The target is a DUF317 domain-containing protein from Catellatospora: MSRAGHPSAVDVAAQLDYYLVYANARARDRALPPEGIVLEEFVLRPDGTTSALDSAGWTAAGGTWWSAVTFSRGLRTDARLRARVTPVGRAGAQAAYQAACGAALPPEPELRRHFLDRLELPASAPAHLVPAQATPERCVYRVLLAGELPEHGRAALRSGWRMQPFDRGDDTAHRIAGRTRRTLDGQTVTWTLRQLGDEATWAVDLSTDRSDNPATPALAPLLLRLRTEARGQGLIPVAVERMP

The starting binder is a 126-residue nanobody: EVQLVESGGGLVQPGGSLRLSCAASGRTFSIYYMAWYRQAPGKGRELVAGIDIFGAKEYADSVKGRFTISRDNAKNTLYLQMNSLRPEDTAVYYCVAKAVVSSGSDSAGFEPYDYWGQGTLVTVSS

The predicted pose of the binder on its target:
């Protein structure tokens, strides 16, 4: 049964987003020991859009946790910094942490205590990541993503989201890798995986047949799932925005 | 505890260059977010540039493209290369080390504390 009428707060899953940080792209590609770990958590509005990002980093050499807000900002704006990370789950972070210092990775509530600074996010995607015509009509939400998505990652998302393959042949600047339609809480929801421009920028654009309604809490879990699964294919979530 | 000593300030004509250095002593340099702040006469302190423990950099909009921050952890030294200097860059420049450790951290009970140098004066004037 859906949670119709529940508060607008988003209390969904408290899993942190982990990144292994390498000295350089070569070290990452050869899976040499990482030099540290960054963990992140988006601060969400009740509709599931992102307002801020909490971030902390740990270095093997230092053995302590530090504010990583500057690094996290760089992941969204600097391809050279993105080339130094691997998105992982908690198990991957725990393996790297234990290999580096011999201890178990602390529980996530304890790790959140290291969030000392917060990266405020703009109300809309940064202009340098979004082409002027990247958001056609009727898109209500956008999950903005940075990084490369090779064909196997595109195929994995299409399969996991049960997307229809999308034929090439559209002359637009946006390239659609797949599209799916579902009914959620009495509304038709469509989301489209697309590449924005020629850069390493992707989006999942979500539209609904009730575009004149405020977002319901039921859409927030979907937005979280889309963001999380895209990250599972190596993309760096930038923001989840409500489009005008 | 950390002690920071800035050097490299001086008088320079507009369009000129200076390189500031900050020598750190005490605790391990590599565990700090390092930054340059500046304070012009009659104004508050403002961030000029910062570099974190992973080497990620940030800059004030007023200096982007003209200033470059770097760190050498082996020498415990922070640098600021300042090019294309303008009269509005005139200020006392401070080296800052921030050790940001949560009170809930298992690794230490170390309090976060900003350490500041004494400053070095940069004057850009014809």
């Amino acid at each position: 049964m859906s949670r119709a009428g529940h508060p607008s707060a988003v209390d969904v899953a408290a899993q942190l987003d982990y990144y292994l940080v390498y000295a350089n792209a070569r070290a990452r590609d050869r899976a040499l020991p990482p030099e540290g770990i960054v963990l992140e958590e988006f601060v969400l509005r009740p509709d599931g859009t992102t307002s801020a990002l909490d971030s902390a980093g740990w270095t093997a050499a230092g053995g302590t946790w530090w504010s990583a807000v500057t690094f996290s900002r760089g992941l969204r704006t600097d391809a050279r910094l993105r080339a130094r990370v691997t998105p992982v789950g908690r198990a991957g972070a725990q393996a790297a942490y234990q290999a580096a210092c011999g201890a178990a990775l602390p529980p996530e509530p304890e790790l959140r205590r290291h969030f000392l600074d917060r990266l405020e996010l703009p109300a809309s995607a940064p202009a340098h990541l979004v082409p002027a015509q990247a958001t056609p009509e009727r898109c209500v939400y956008r999950v903005l993503l940075a990084g490369e998505l090779p064909e196997h990652g595109r195929a994995a998302l299409r399969s996991g989201w049960r997307m229809q393959p999308f034929d090439r042949g559209d002359d637009t600047a946006h390239r659609i890798a797949g599209r799916t339609r579902r009914t959620l809480d009495g509304q038709t929801v469509t989301w489209t995986l697309r590449q924005l421009g020629d850069e390493a920028t992707w989006a999942v654009d979500l539209s609904t047949d009730r575009s004149d309604n405020p977002a319901t809490p039921a859409l927030a879990p979907l937005l979280l799932r889309l963001r999380t699964e895209a990250r599972g294919q190596g993309l760096i979530p930038v923001a989840v925005e409500r489009m005008p | 505890e950390v002690q920071l000593v800035e050097s490299g300030g001086g008088l320079v004509q507009p369009g000129g260059s200076l390189r500031l250095s900050c020598a750190a002593s005490g605790r391990t340099f590599s565990i700090y977010y390092m930054a340059w702040y500046r304070q012009a006469p009659g104004k508050g302190r403002e961030l000029v540039a910062g570099i974190d423990i992973f080497g990620a950099k940030e800059y004030a909009d007023s200096v982007k493209g003209r200033f470059t921050i770097s760190r050498d952890n082996a020498k415990n030294t922070l640098y600021l290369q300042m090019n294309s200097l303008r009269p509005e860059d005139t200020a006392v420049y401070y080296c800052v080390a921030k050790a940001v450790v949560s009170s809930g951290s298992d690794s230490a009970g170390f309090e976060p504390y900003d350490y500041w140098g004494q400053g070095t004066l940069v004057t850009v004037s014809s």

The site centres on target Trp66, in a strand, and target Thr70, Phe71 and Arg73, in a helix. The nanobody meets it mainly through CDR2, whose Phe54 lies against target Val21, Gly36, Val38, Thr59 and Phe71, while CDR3 reaches target Trp66 and His114. Numbering runs sequentially along each chain, without an antibody scheme. All structures and outcomes here are computed predictions, and no binding has been measured.

## Design 1: positions 31 and 56

What do p.Ile31Trp in CDR1 and p.Ala56Thr in CDR2 do to the starting nanobody?

Prediction: The pair comes out far behind. Binder Ile31 has no steady partner, whereas Ala56 rests against target Thr70 and Phe71. The mutant cannot be placed reliably, so its contacts are unknown. Either larger side chain might crowd the interface.

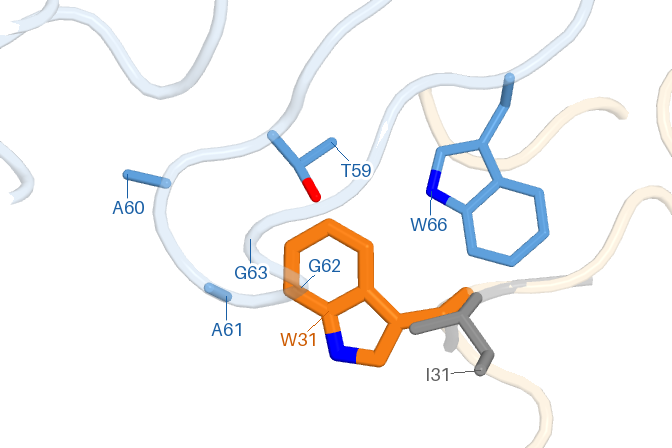
Mutation p.Ile31Trp overlaid on the earlier pose near target Thr59, Gly62 and Trp66, with the old side chain gray, the new one orange and target residues blue. Dashes in these pictures mark polar contacts in a single prediction; the text follows the consensus of the predictions, so the two can differ.

## Design 2: positions 100 and 101

How does CDR3 respond to p.Val100Ser with p.Val101Thr?

Prediction: This design finishes about level with the start, which remains the current lead. Binder Ser100 lies against target Trp66, as valine does. Binder Val101 grazes target Trp65, Trp66 and Leu116, and Thr101 grazes only Trp65. Small polar side chains seem tolerable here, with no evident benefit.

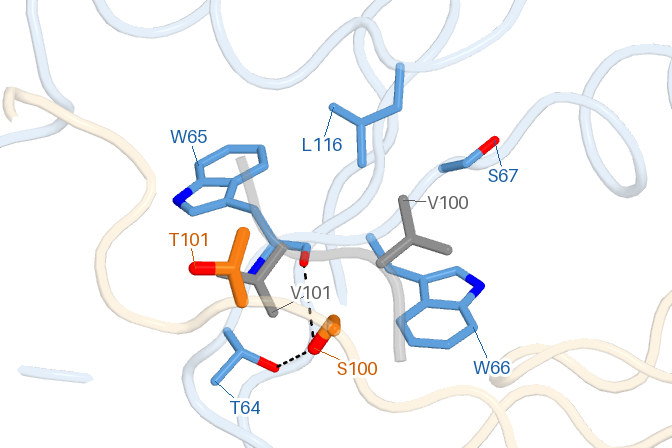
Mutations p.Val100Ser and p.Val101Thr beside target Trp65, Trp66 and Leu116.

## Design 3: position 102

What follows from p.Ser102Trp in CDR3?

Prediction: It falls far behind the current lead. Binder Ser102 sits against target His114, and with tryptophan no dependable arrangement of the complex emerges. A spot that fits serine may lack room for an indole ring.

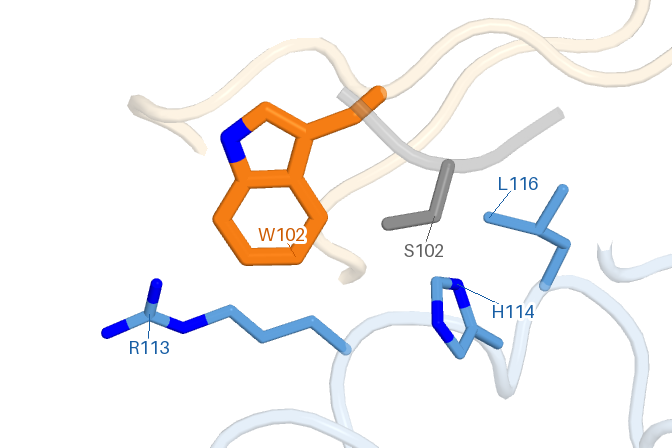
Mutation p.Ser102Trp overlaid on the earlier pose near target Arg113, His114 and Leu116.

## Design 4: position 107

How does p.Ser107Gly, further along CDR3, fare?

Prediction: The mutant comes out behind. Binder Ser107 brushes target Thr64, while glycine keeps no steady contact. Losing so light a touch may matter less than the freedom glycine gives the loop's backbone.

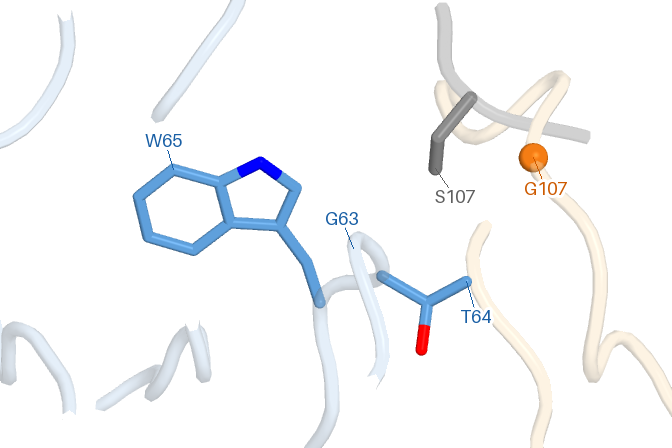
Mutation p.Ser107Gly with target Gly63, Thr64 and Trp65.

## Design 5: positions 31 and 101

What if p.Ile31Asn in CDR1 accompanies p.Val101Thr in CDR3?

Prediction: Together they land behind the current lead. Binder residue 31 has no steady partner before or after, and residue 101 still grazes target Trp65, Trp66 and Leu116, so the contacts offer no explanation. Thr101 also appears in the level design 2, which casts suspicion on Asn31 without isolating it.

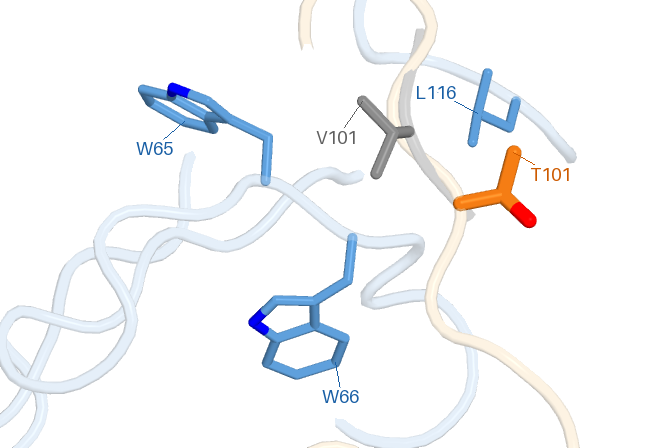
Mutation p.Val101Thr beside target Trp65, Trp66 and Leu116.

## Design 6: position 31

What does p.Ile31Ser do by itself?

Prediction: It puts the design far behind. Although binder Ile31 has no lasting contact to lose, the serine version finds no convincing position on the target. In this sequence, the mutation may act indirectly, through the shape of CDR1 or its neighbours.

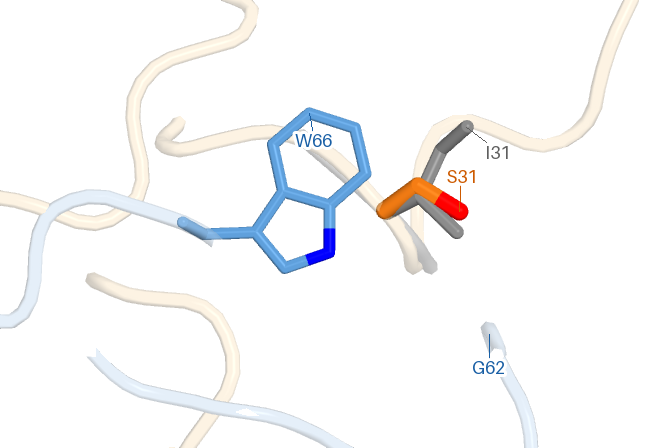
Mutation p.Ile31Ser overlaid on the earlier pose near target Gly62 and Trp66.

## Design 7: positions 100 and 107

Where do the CDR3 mutations p.Val100Tyr and p.Ser107Asn leave the design?

Prediction: It trails far behind the current lead. Binder Val100 lies against target Trp66 and binder Ser107 skims target Thr64, but the mutant's placement is too uncertain to assign contacts. Since valine and serine both fit at 100, tyrosine may be too large, though Asn107 could also be responsible.

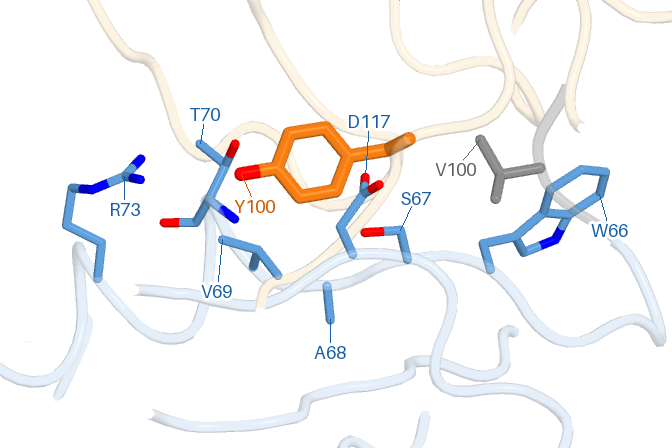
Mutation p.Val100Tyr overlaid on the earlier pose near target Trp66, Ser67 and Thr70.

## Design 8: positions 98 and 106

What comes of pairing p.Lys98Arg with p.Asp106Gly in CDR3?

Prediction: The combination ends up far behind. Neither original residue holds a steady contact with the target, and the mutant has no reliable placement, so direct contacts do not explain the loss. A bulkier positive group, a lost negative charge or a looser backbone might alter how CDR3 folds.

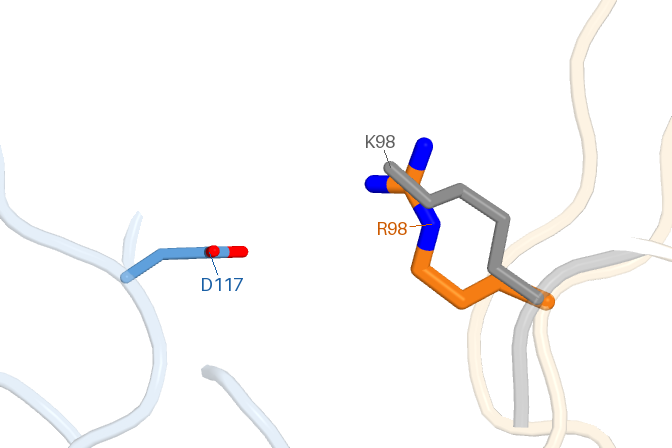
Mutation p.Lys98Arg overlaid on the earlier pose near target Asp117.

## Design 9: position 52

What is the effect of p.Asp52Val in CDR2?

Prediction: Valine comes out far behind aspartate. Binder Asp52 hydrogen-bonds to the backbone of target Phe71, and after the mutation the complex is poorly defined. Valine's hydrocarbon side chain cannot accept that bond, which suggests the polar link helps position CDR2.

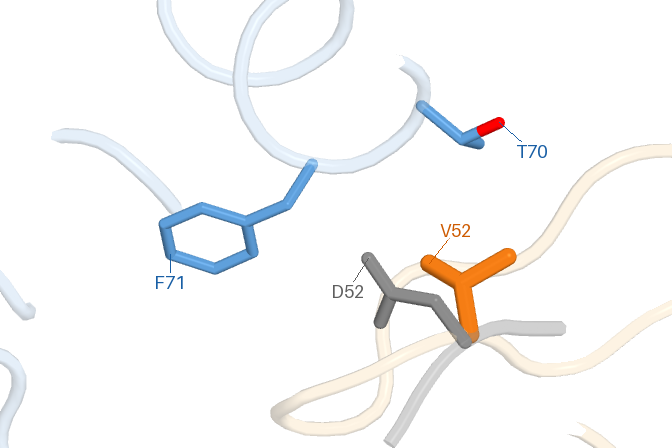
Mutation p.Asp52Val with target Thr70 and Phe71.

## Design 10: position 58

How does the nanobody take p.Glu58Trp, also in CDR2?

Prediction: It drops far behind the current lead, still the starting sequence. Binder Glu58 rests against target Thr70, hydrogen-bonds to it and forms a salt bridge with target Arg73. The mutant yields no trustworthy pose, probably because a bulky, uncharged ring cannot replace the carboxylate's interactions.

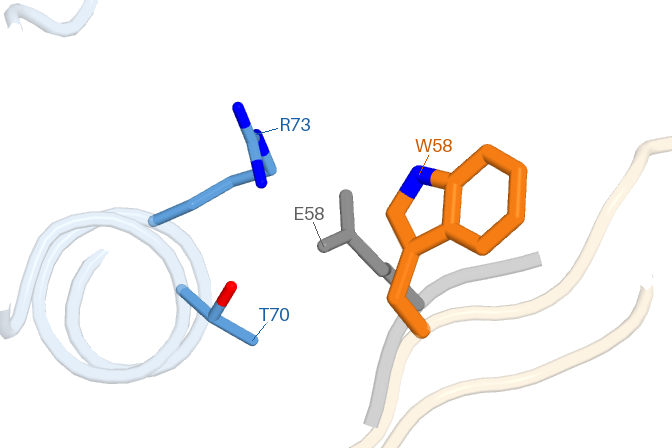
Mutation p.Glu58Trp with target Thr70 and Arg73.

## Design 11: position 53

What happens with p.Ile53Pro in CDR2?

Prediction: This design comes out ahead and becomes the current lead. Binder Pro53 lies against target Trp66 just as isoleucine does, so no new partner accounts for the gain. Proline often stacks well on aromatic rings, and its restricted backbone may steady the loop between binder Asp52 and Phe54.

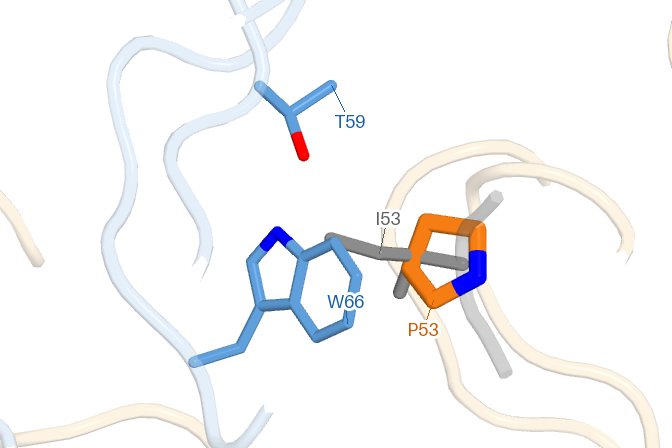
Mutation p.Ile53Pro with target Thr59 and Trp66.

## Design 12: positions 31 and 33

With Pro53 in place, what do p.Ile31Ser and p.Tyr33Asn do in CDR1?

Prediction: The pair moves ahead, and both mutations join the current lead. In the Pro53 background, binder Ile31 grazes target Thr59, Gly62 and Thr64; serine keeps these touches and adds target Trp66. Binder Tyr33 only brushes target Thr70, whereas Asn33 hydrogen-bonds to the backbone of target Ser67.

A short amide suits an exposed backbone group, making that bond a plausible contributor, but neither mutation is tested alone in this background. Ser31 falls far behind in design 6, so its effect appears to depend on its neighbours.

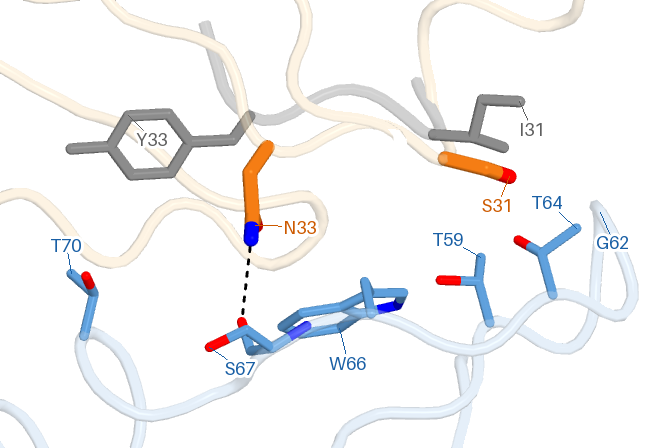
Mutations p.Ile31Ser and p.Tyr33Asn with target Thr59, Trp66, Ser67 and Thr70.

## Design 13: positions 107 and 109

How do p.Ser107Arg and p.Gly109Ala in CDR3 compare with the current lead?

Prediction: They come out far behind and are not kept. Neither binder position has a steady target contact before or after, yet the nanobody shifts on the target. Arginine's size and charge, or the loss of glycine's flexibility, may reshape the loop.

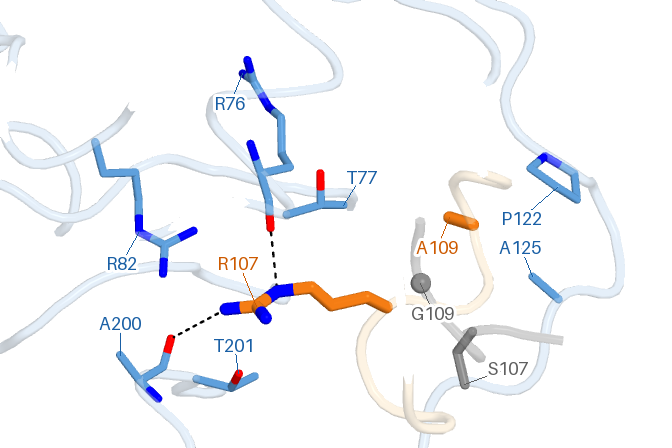
Mutations p.Ser107Arg and p.Gly109Ala, with the earlier binder overlaid on this design's pose, near target Arg76, Thr77 and Arg82.

## Design 14: position 110

What does p.Phe110Tyr in CDR3 change?

Prediction: The result is roughly a tie, and the current lead stays. Binder Phe110 has no steady partner, while Tyr110 settles against target Arg113 and His114. Added contact at this edge of the site brings no clear advantage.

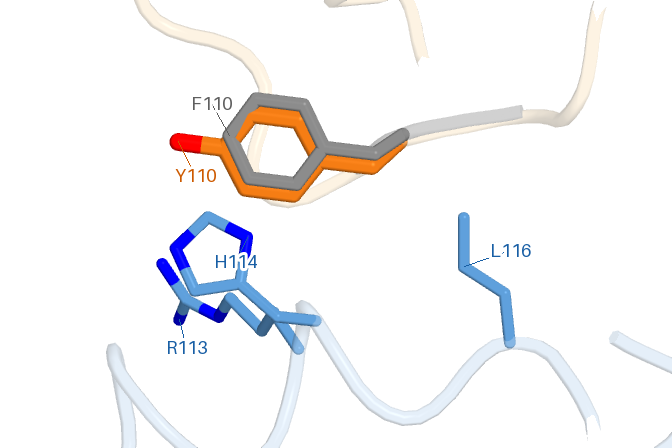
Mutation p.Phe110Tyr with target Arg113, His114 and Leu116.

## What does this target want from a binder?

The best overall is design 12, which carries p.Ile31Ser, p.Tyr33Asn and p.Ile53Pro and comes out far ahead of the start, with a confidently predicted interface.

Its sequence is: EVQLVESGGGLVQPGGSLRLSCAASGRTFSSYNMAWYRQAPGKGRELVAGIDPFGAKEYADSVKGRFTISRDNAKNTLYLQMNSLRPEDTAVYYCVAKAVVSSGSDSAGFEPYDYWGQGTLVTVSS

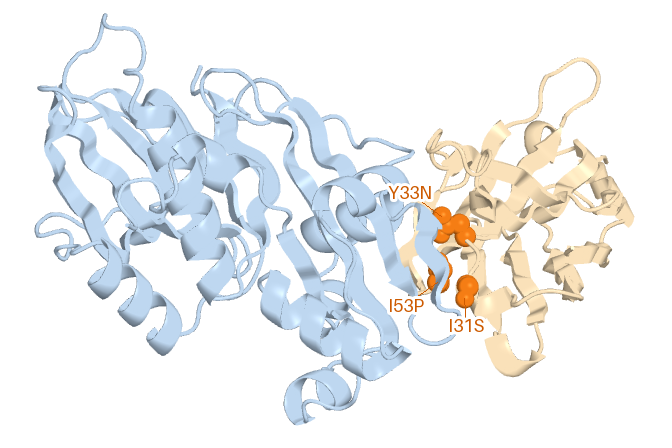
The whole final complex, with the target pale blue, the binder pale orange and side chains that differ from the start as orange spheres.

The predictions favor an interface carried by CDR2. Binder Asp52 offers a hydrogen-bond acceptor to the backbone of target Phe71, acidic Glu58 pairs with target Thr70 and Arg73, and rigid Pro53 rests on target Trp66. Binder Phe54 sets an aromatic ring among target Val21, Val38, Trp66 and Phe71 and makes a backbone hydrogen bond to target Arg84, although no mutation tests it. Small Ala56 fits against target Thr70 and Phe71, but is never varied alone.

In CDR1, the predictions favor compact, polar Ser31 and Asn33 together alongside Pro53, with Asn33 reaching the backbone of target Ser67. They disfavor hydrophobic replacements for binder Asp52 or Glu58, and bulk at binder position 102 and possibly 100. No CDR3 mutation tried comes out ahead, and several designs fall far behind after changes to residues with no steady target contact, so such residues should not be assumed free to change.